Side-chain variants of a minibinder against the phosphocarrier protein HPr

Target, bacterial HPr: MAMAQREIELKNPSGLHARPASLFVAEANKFQSEIFLEAKGKRINAKSILGLLSLAIGQGTVIKIEAEGEDAEQAVTALCDLVASGFGE

Starting binder, 89 residues: SKSLEELLEEFKEKKEEYKADPEVTNQEAIDFLKEKVDESKDEDKELLGKLAEIAEKFLRNPDADKLTIMLLMQFFVNLLKKRIAARNQ

This is the structural model for those sequences.
């Protein structure tokens, strides 16, 4: 089973709140891999909107995106590209 | 009161209804969640109620939109499937 991971800093003003969180989860759900987000000493399922929102991740936070599955590398790449884009903010 | 299976089908149906509706509002989603908690069996009310309360807080955020509603509906679909599977083991 393929595995991929990458760390990235949230630079957009809202971090992963509200709309950015929704966009992140929607993107994660496009992939078959299991996807996890680690931040603030917690690890949550990146496909779970309530899980992601519970982390309350703000601007400047470094997150780790991990994926496990056949499309793991594509998933990590897509999510990191989304984060780097700033979620249209 | 409604079984988990009945709730699951209602969430699936509402998710499709909202998907097709460009005018769905956050308040409609809040009202639906509260109605389903009220209709659930006593043994399910604590869990569903807590999660619906969290979802309501998020839906009252003005940045929450139709994408947020759709992701929350999917969250409850997945939760109900998981709970049914656990009960049947």
């Amino acid at each position: 089973m393929a595995m991929a991971q990458r760390e990235i800093e949230l630079k957009n003003p809202s971090g992963l709140h509200a709309r950015p969180a929704s966009l992140f989860v929607a993107e994660a759900n496009k992939f078959q891999s299991e996807i996890f987000l680690e931040a603030k000493g917690k690890r949550i399922n990146a496909k779970s909107i309530l899980g992601l929102l519970s982390l309350a991740i703000g601007q400047g936070t470094v997150i780790k995106i991990e994926a496990e599955g056949e499309d793991a590398e594509q998933a990590v790449t897509a999510l990191c590209d989304l984060v780097a884009s700033g979620f249209g903010e | 009161s409604k079984s988990l299976e009945e709730l699951l089908e209602e969430f699936k149906e509402k998710k499709e209804e909202y998907k097709a509706d460009p005018e769905v509002t956050n308040q409609e989603a809040i009202d639906f969640l509260k109605e389903k908690v009220d209709e659930s069996k006593d043994e399910d009310k604590e869990l569903l109620g807590k999660l619906a309360e969290i979802a309501e807080k998020f839906l009252r955020n003005p940045d929450a939109d139709k994408l947020t509603i759709m992701l929350l509906m999917q969250f409850f679909v997945n939760l109900l499937k998981k709970r049914i599977a656990a009960r049947n083991q």

The site on HPr was mostly helical and had two parts. One ran from Ala18 to Asn29 and mixed the charged Arg19 and polar Ser22 with nonpolar Leu23, Val25 and Ala26. The other was a hydrophobic patch formed by Ile49, Leu50 and Leu53. The starting binder met this surface with its third and fourth helices and the loop between them.

All structures and changes in binding described here were predicted by computation, and none was observed in an experiment. Each round made one mutation in the working design, meaning the best variant up to that point.

Round 1. Phe75→Leu replaced an aromatic residue in the binder's fourth helix that lay against target Leu50. Predicted affinity decreased sharply, and the mutation was dropped. The variant could not be placed on HPr with confidence. Leucine is hydrophobic too, so the loss suggested a need for the ring's reach or broad face.

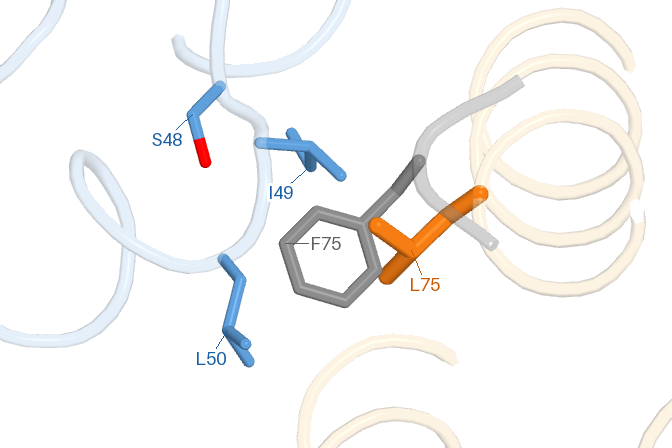
Phe75→Leu, with the old side chain in gray, the new one in orange, and target Ser48, Ile49 and Leu50 in blue. Only one of the repeated predictions is pictured each time, with dashes for its possible hydrogen bonds; some don't hold up in repeat predictions, and the text doesn't count them.

Round 2. Thr68→His changed a fourth-helix residue of the binder that was hydrogen-bonded to target Ser22. The mutation was predicted to weaken binding and was not kept. No reliable bound arrangement emerged. Histidine can form hydrogen bonds, but its larger ring probably could not reproduce the geometry of the threonine hydroxyl.

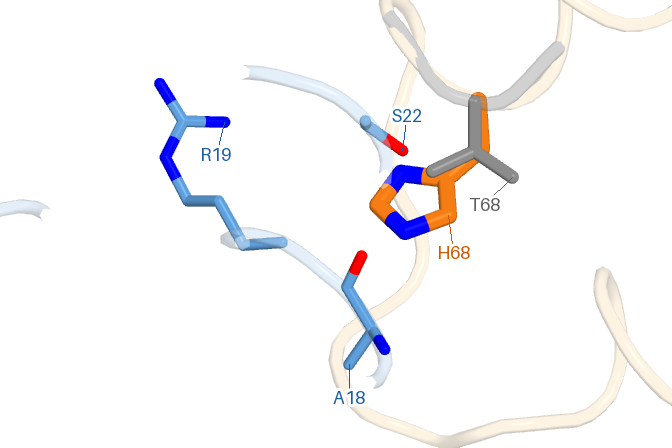
Thr68→His beside target Ala18, Arg19 and Ser22.

Round 3. Leu67→Arg put a charge in the binder's fourth helix, where leucine had rested on target Ser22, Leu23 and Ala26. A large decrease in predicted affinity followed, so leucine stayed. The variant's placement was uncertain, but a cation would plausibly be ill suited to a mostly nonpolar surface near target Arg19.

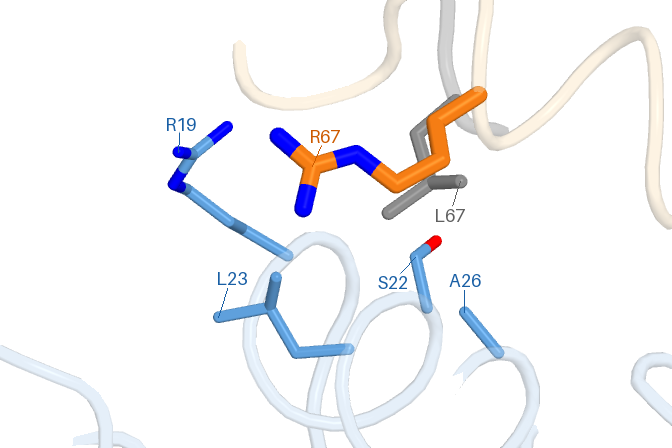
Leu67→Arg with target Arg19, Ser22, Leu23 and Ala26.

Round 4. Ala55→Lys lengthened a side chain in the binder's third helix that only grazed target Leu50. Predicted affinity decreased, and alanine was retained. The modelled complex was too uncertain to show new contacts. A long, charged residue may have been hard to accommodate beside the hydrophobic patch.

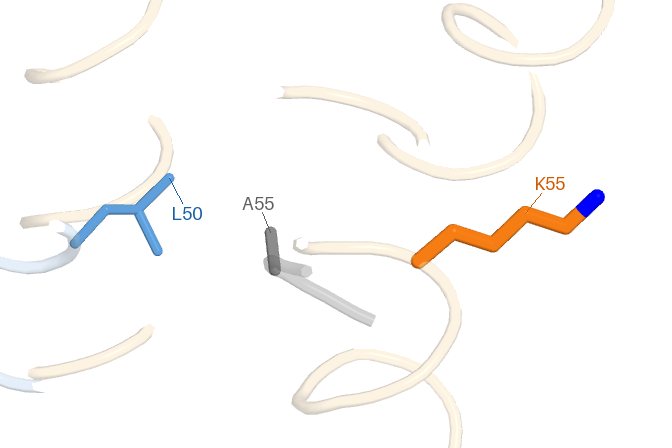
Ala55→Lys near target Leu50, with the variant superimposed on the earlier design's pose.

Round 5. Asp65→Trp replaced the binder loop residue that formed a salt bridge with target Arg19. Binding was predicted to weaken, and the working design stood. The variant had no well-defined position on HPr. Tryptophan has no negative charge to offer arginine, making loss of the ion pair a likely cause.

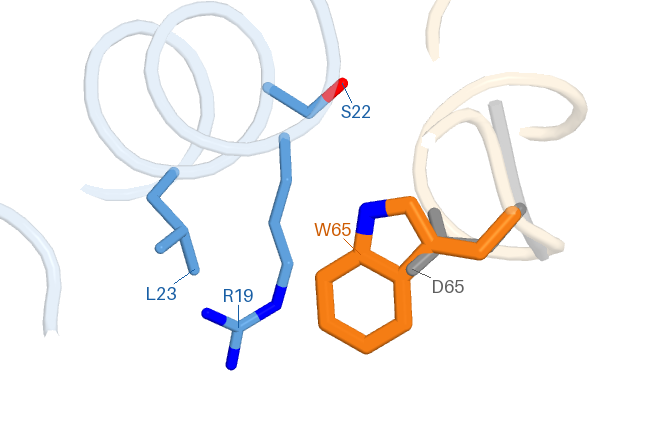
Asp65→Trp beside target Arg19, Ser22 and Leu23.

Round 6. Phe75→Ile exchanged the binder's ring on target Leu50 for a side chain branched close to the backbone. Predicted affinity decreased greatly, and the mutation was discarded. No dependable complex was obtained. Together with the leucine variant, this implied that hydrophobic character alone was insufficient here.

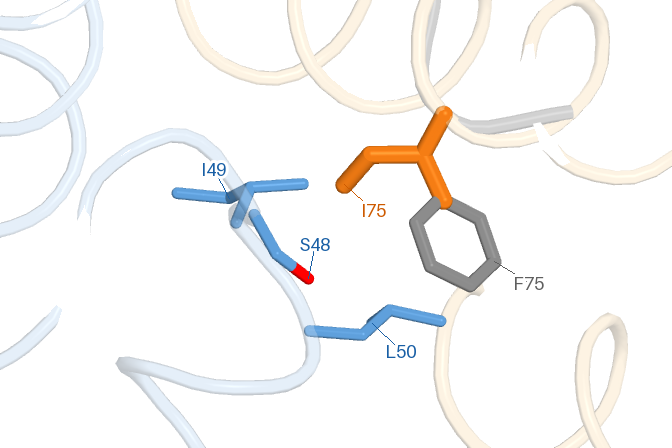
Phe75→Ile, overlaid on the earlier design's pose, with target Ser48, Ile49 and Leu50.

Round 7. Asn26→Ser altered a residue in the binder's second helix that had no consistent contact with HPr. The change was predicted to weaken binding and was set aside. The variant's binding mode was unresolved, and the contacts did not explain the result.

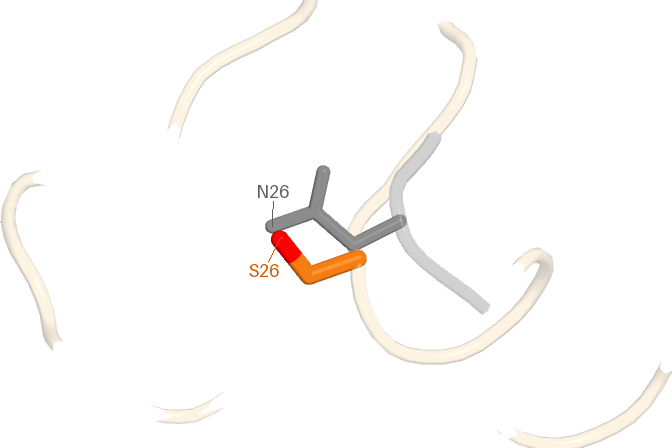
Asn26→Ser in the binder, with no target residue near enough to draw.

Round 8. Leu67→Ser placed a small polar residue where the binder had covered target Ser22, Leu23 and Ala26. Predicted affinity decreased steeply, so leucine again remained. The model gave no trustworthy placement. Serine and arginine differ greatly in size, and their similar outcomes pointed to the loss of leucine's nonpolar packing.

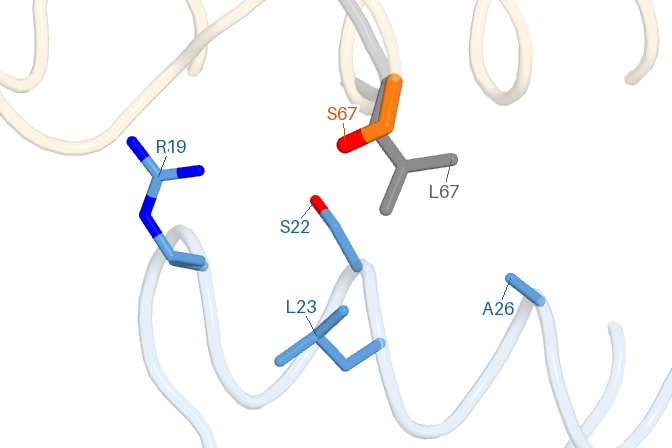
Leu67→Ser with target Arg19, Ser22, Leu23 and Ala26.

Round 9. Phe58→Ala removed a ring in the binder's third helix that sat against target Leu53. Predicted affinity increased greatly, and this variant became the working design. Alanine still touched Leu53, while binder Asn61 gained contact with target Ala18. Binder Asp63 also came near target Glu89, a potentially repulsive pairing. The ring may have been too bulky, so that removing it let the loop settle closer to HPr.

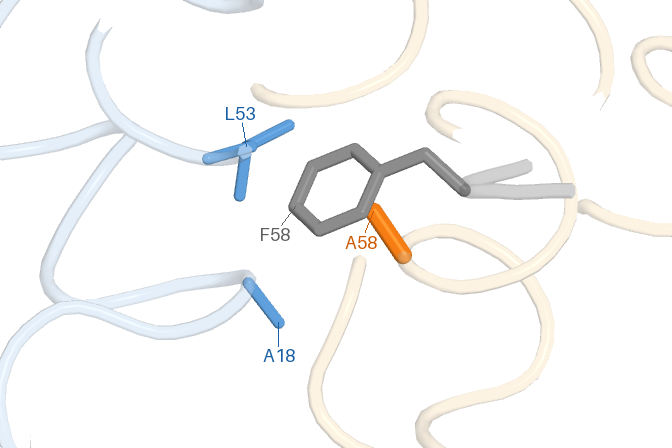
Phe58→Ala with target Ala18 and Leu53.

Round 10. Asp65→Trp was made again, now alongside Ala58, at the binder position paired with target Arg19. It was predicted to weaken binding substantially and was rejected. Tryptophan lay against target Arg19 and Leu23, but this packing apparently could not make up for the salt bridge.

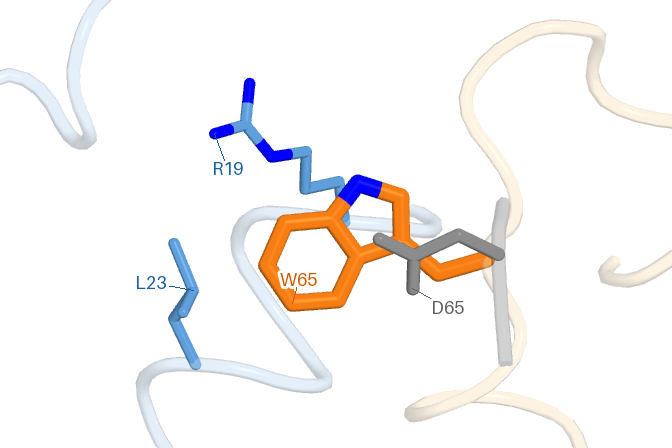
Asp65→Trp with target Arg19 and Leu23.

Round 11. Thr68→Val substituted a methyl group for the binder hydroxyl at the position hydrogen-bonded to target Ser22. Predicted affinity decreased, and threonine was kept. Valine only brushed target Ala18 and Ser22, and binder Leu67 lost contact with target Leu23 and Ala26. Because valine and threonine are nearly the same shape, the hydrogen bond probably mattered, perhaps also by seating the neighboring leucine.

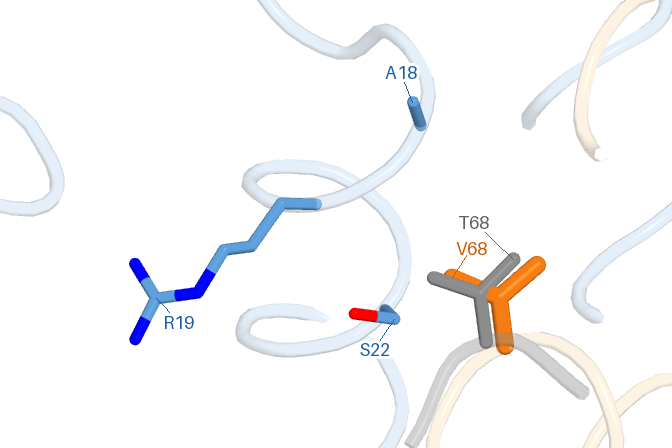
Thr68→Val beside target Ala18, Arg19 and Ser22.

Round 12. Leu72→Ile moved the branch point of a side chain in the binder's fourth helix that contacted target Ile49 and Leu50. The mutation was predicted to strengthen binding and was carried forward with Ala58. Isoleucine touched both target residues only lightly, while binder Ala55 now packed against Leu50. Less bulk at the tip of this side chain may have let the third helix fit more closely.

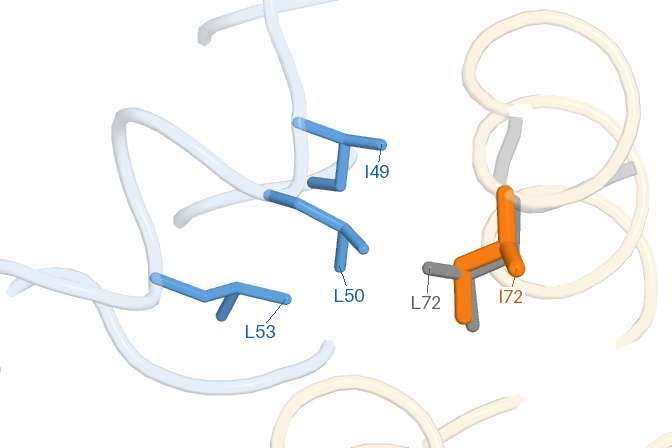
Leu72→Ile with target Ile49, Leu50 and Leu53.

Round 13. Phe75→Leu was repeated in the new working design, where the binder's ring still met target Leu50. There was a large decrease in predicted affinity, and phenylalanine stayed. The complex again lacked a reliable geometry, suggesting that Ala58 and Ile72 had not made the ring dispensable.

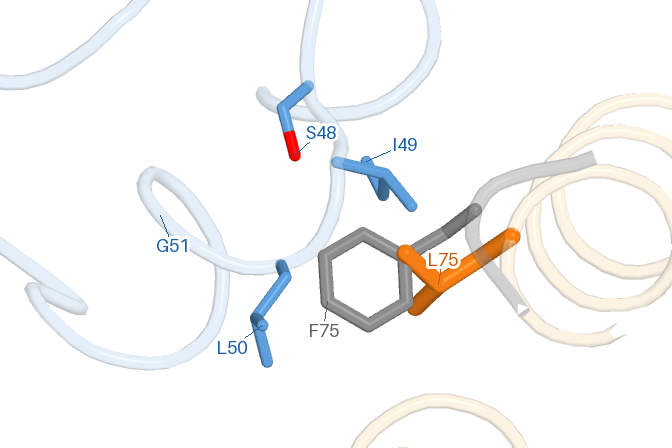
Phe75→Leu beside target Ser48, Ile49, Leu50 and Gly51.

Round 14. Ile54→Met gave the binder's third helix a longer, more flexible side chain where isoleucine had touched target Leu53. Predicted affinity decreased, and the mutation was not adopted. Methionine reached target Leu50 and Ser54 instead, and binder Ala58 also lost contact with Leu53. Leaving that target leucine less covered probably cost more than the new contacts returned.

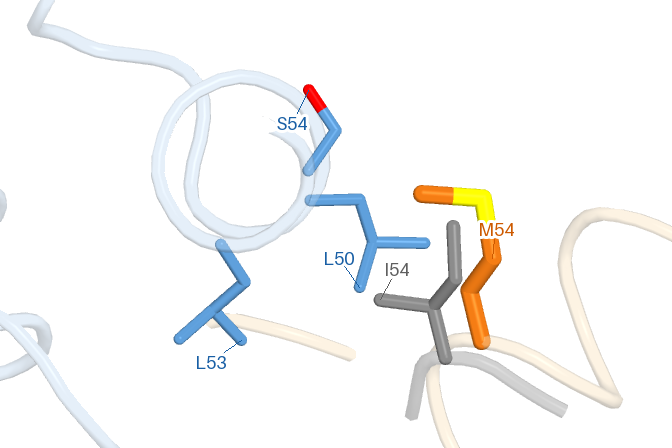
Binder Ile54→Met with target Leu50, Leu53 and Ser54.

Round 15. Phe75→Ile was likewise repeated in this working design, replacing the binder's aromatic contact with target Leu50. Binding was predicted to weaken greatly, and the variant was dropped. Its position on HPr remained uncertain. Neither aliphatic residue had substituted for the ring in either background, consistent with a need for a large, flat side chain.

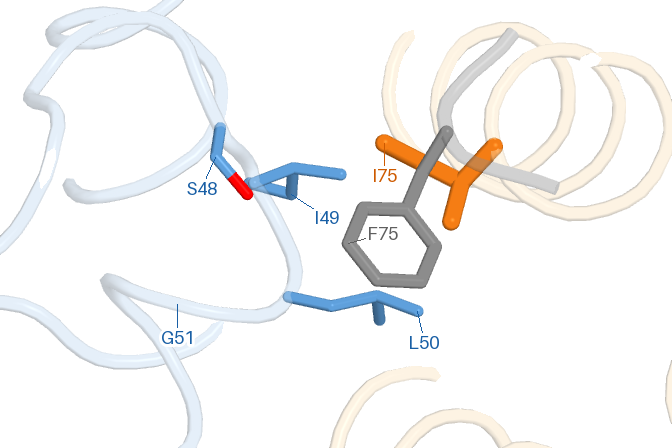
Phe75→Ile beside target Ser48, Ile49, Leu50 and Gly51.

Round 16. Leu71→Val shortened a fourth-helix residue of the binder that spanned both parts of the site, touching target Ser22, Val25 and Ile49. Predicted affinity decreased sharply, so leucine was retained. Valine kept those partners and added target Ala26. Elsewhere, binder Ile54 gained target Leu50 and binder Phe75 gained target Ile49, while binder Ala58 lost target Leu53 and binder Leu67 lost target Ala26. The contacts alone did not account for so large a loss, though a shifted fit or valine's lower helix propensity may have contributed.

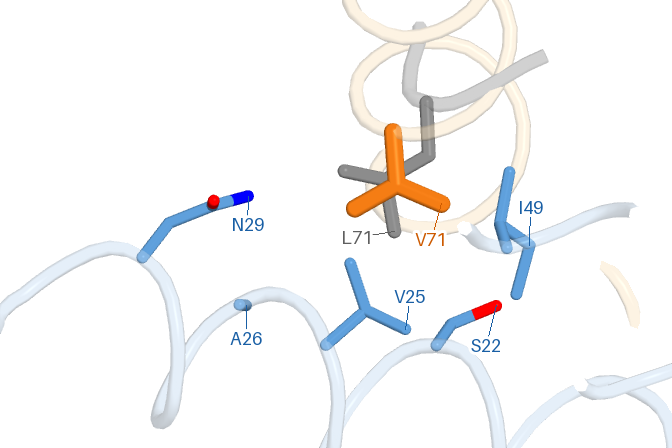
Leu71→Val among target Ser22, Val25, Ala26, Asn29 and Ile49.

Round 17. Leu67→Val put a smaller nonpolar residue at the binder position facing target Ser22, Leu23 and Ala26. The mutation was predicted to weaken binding greatly and was discarded. Valine made only a glancing contact with Ser22. Binder Ala55 also parted from target Leu50, and binder Asp63 from target Arg19. Taken with the arginine and serine variants, this suggested that the position needed both leucine's length and its hydrophobicity.

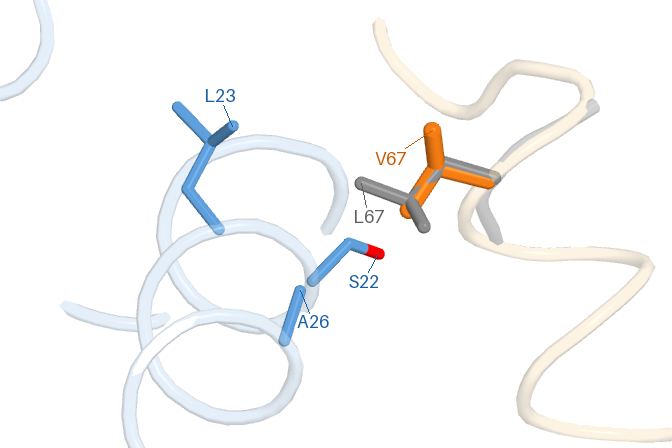
Leu67→Val with target Ser22, Leu23 and Ala26.

Round 18. Asn26→Ala removed the amide from a binder residue with no lasting target contact. Predicted affinity decreased, and asparagine remained. Alanine made no regular contact either, so the interface offered no explanation. An effect on the binder's own fold was possible for both this and the serine variant.

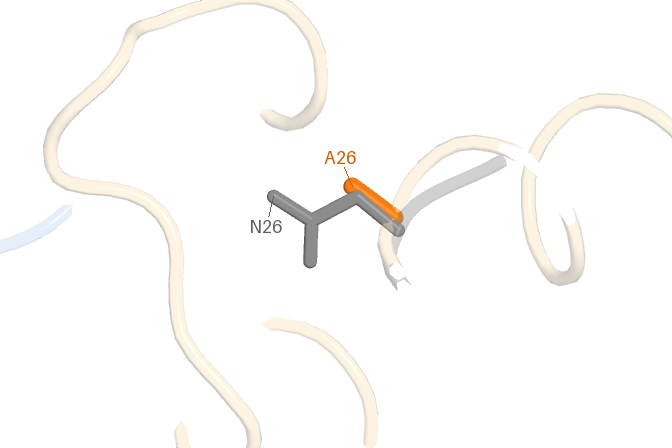
Asn26→Ala in the binder, with no target residue within drawing range.

Round 19. Asn61→Glu introduced a longer, acidic side chain at a binder loop position that rested on target Ala18. Predicted affinity increased, and the mutation was kept. Glutamate preserved that contact and added a hydrogen bond to the Ala18 backbone. Backbone NH groups at the start of a helix often lack partners and suit a carboxylate, which probably explained the gain.

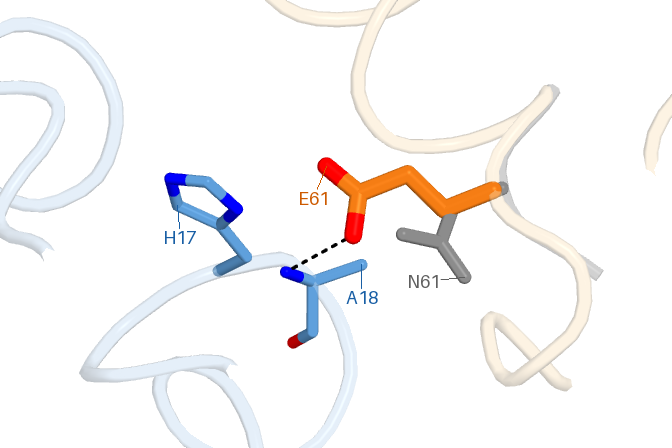
Asn61→Glu beside target His17 and Ala18.

The best design of the series carried Phe58→Ala, Asn61→Glu and Leu72→Ile. Its predicted affinity was far higher than that of the starting binder, and its interface was modelled with confidence.

Final binder: SKSLEELLEEFKEKKEEYKADPEVTNQEAIDFLKEKVDESKDEDKELLGKLAEIAEKALREPDADKLTIMLIMQFFVNLLKKRIAARNQ

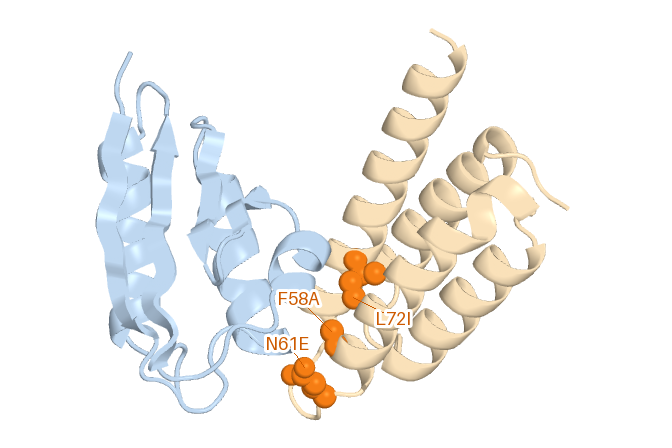
The final complex, with HPr in pale blue, the binder in pale orange and the side chains that differ from the start as orange spheres.

Against this face of HPr, the predictions favored a hydrophobic center with closely specified shapes. Binder Leu67 covered target Ser22 and Ala26, binder Leu71 reached from target Ser22 and Val25 across to Ile49, and binder Phe75 lay on target Leu50. Every replacement tried at these positions greatly decreased predicted affinity, even when it remained nonpolar. Binder Leu51 and Phe76 also met Leu50 but were never varied.

Around that center, more bulk was not an advantage. The predictions preferred alanine to phenylalanine at binder position 58, alanine to lysine at 55, isoleucine to methionine at 54, and a lightly touching isoleucine to leucine at 72. On the polar side of the site, they favored binder Asp65 for a salt bridge to target Arg19, Thr68 for a hydrogen bond to target Ser22, and Glu61 for one to the backbone of target Ala18.

The changes to avoid, by these predictions, were shortening the binder's central leucines, making position 67 polar or charged, removing the ring at 75, crowding the target's hydrophobic patch, and trading a matched polar group for a nonpolar one. Binder Asn26 was also preferred to serine or alanine, for reasons the interface did not reveal.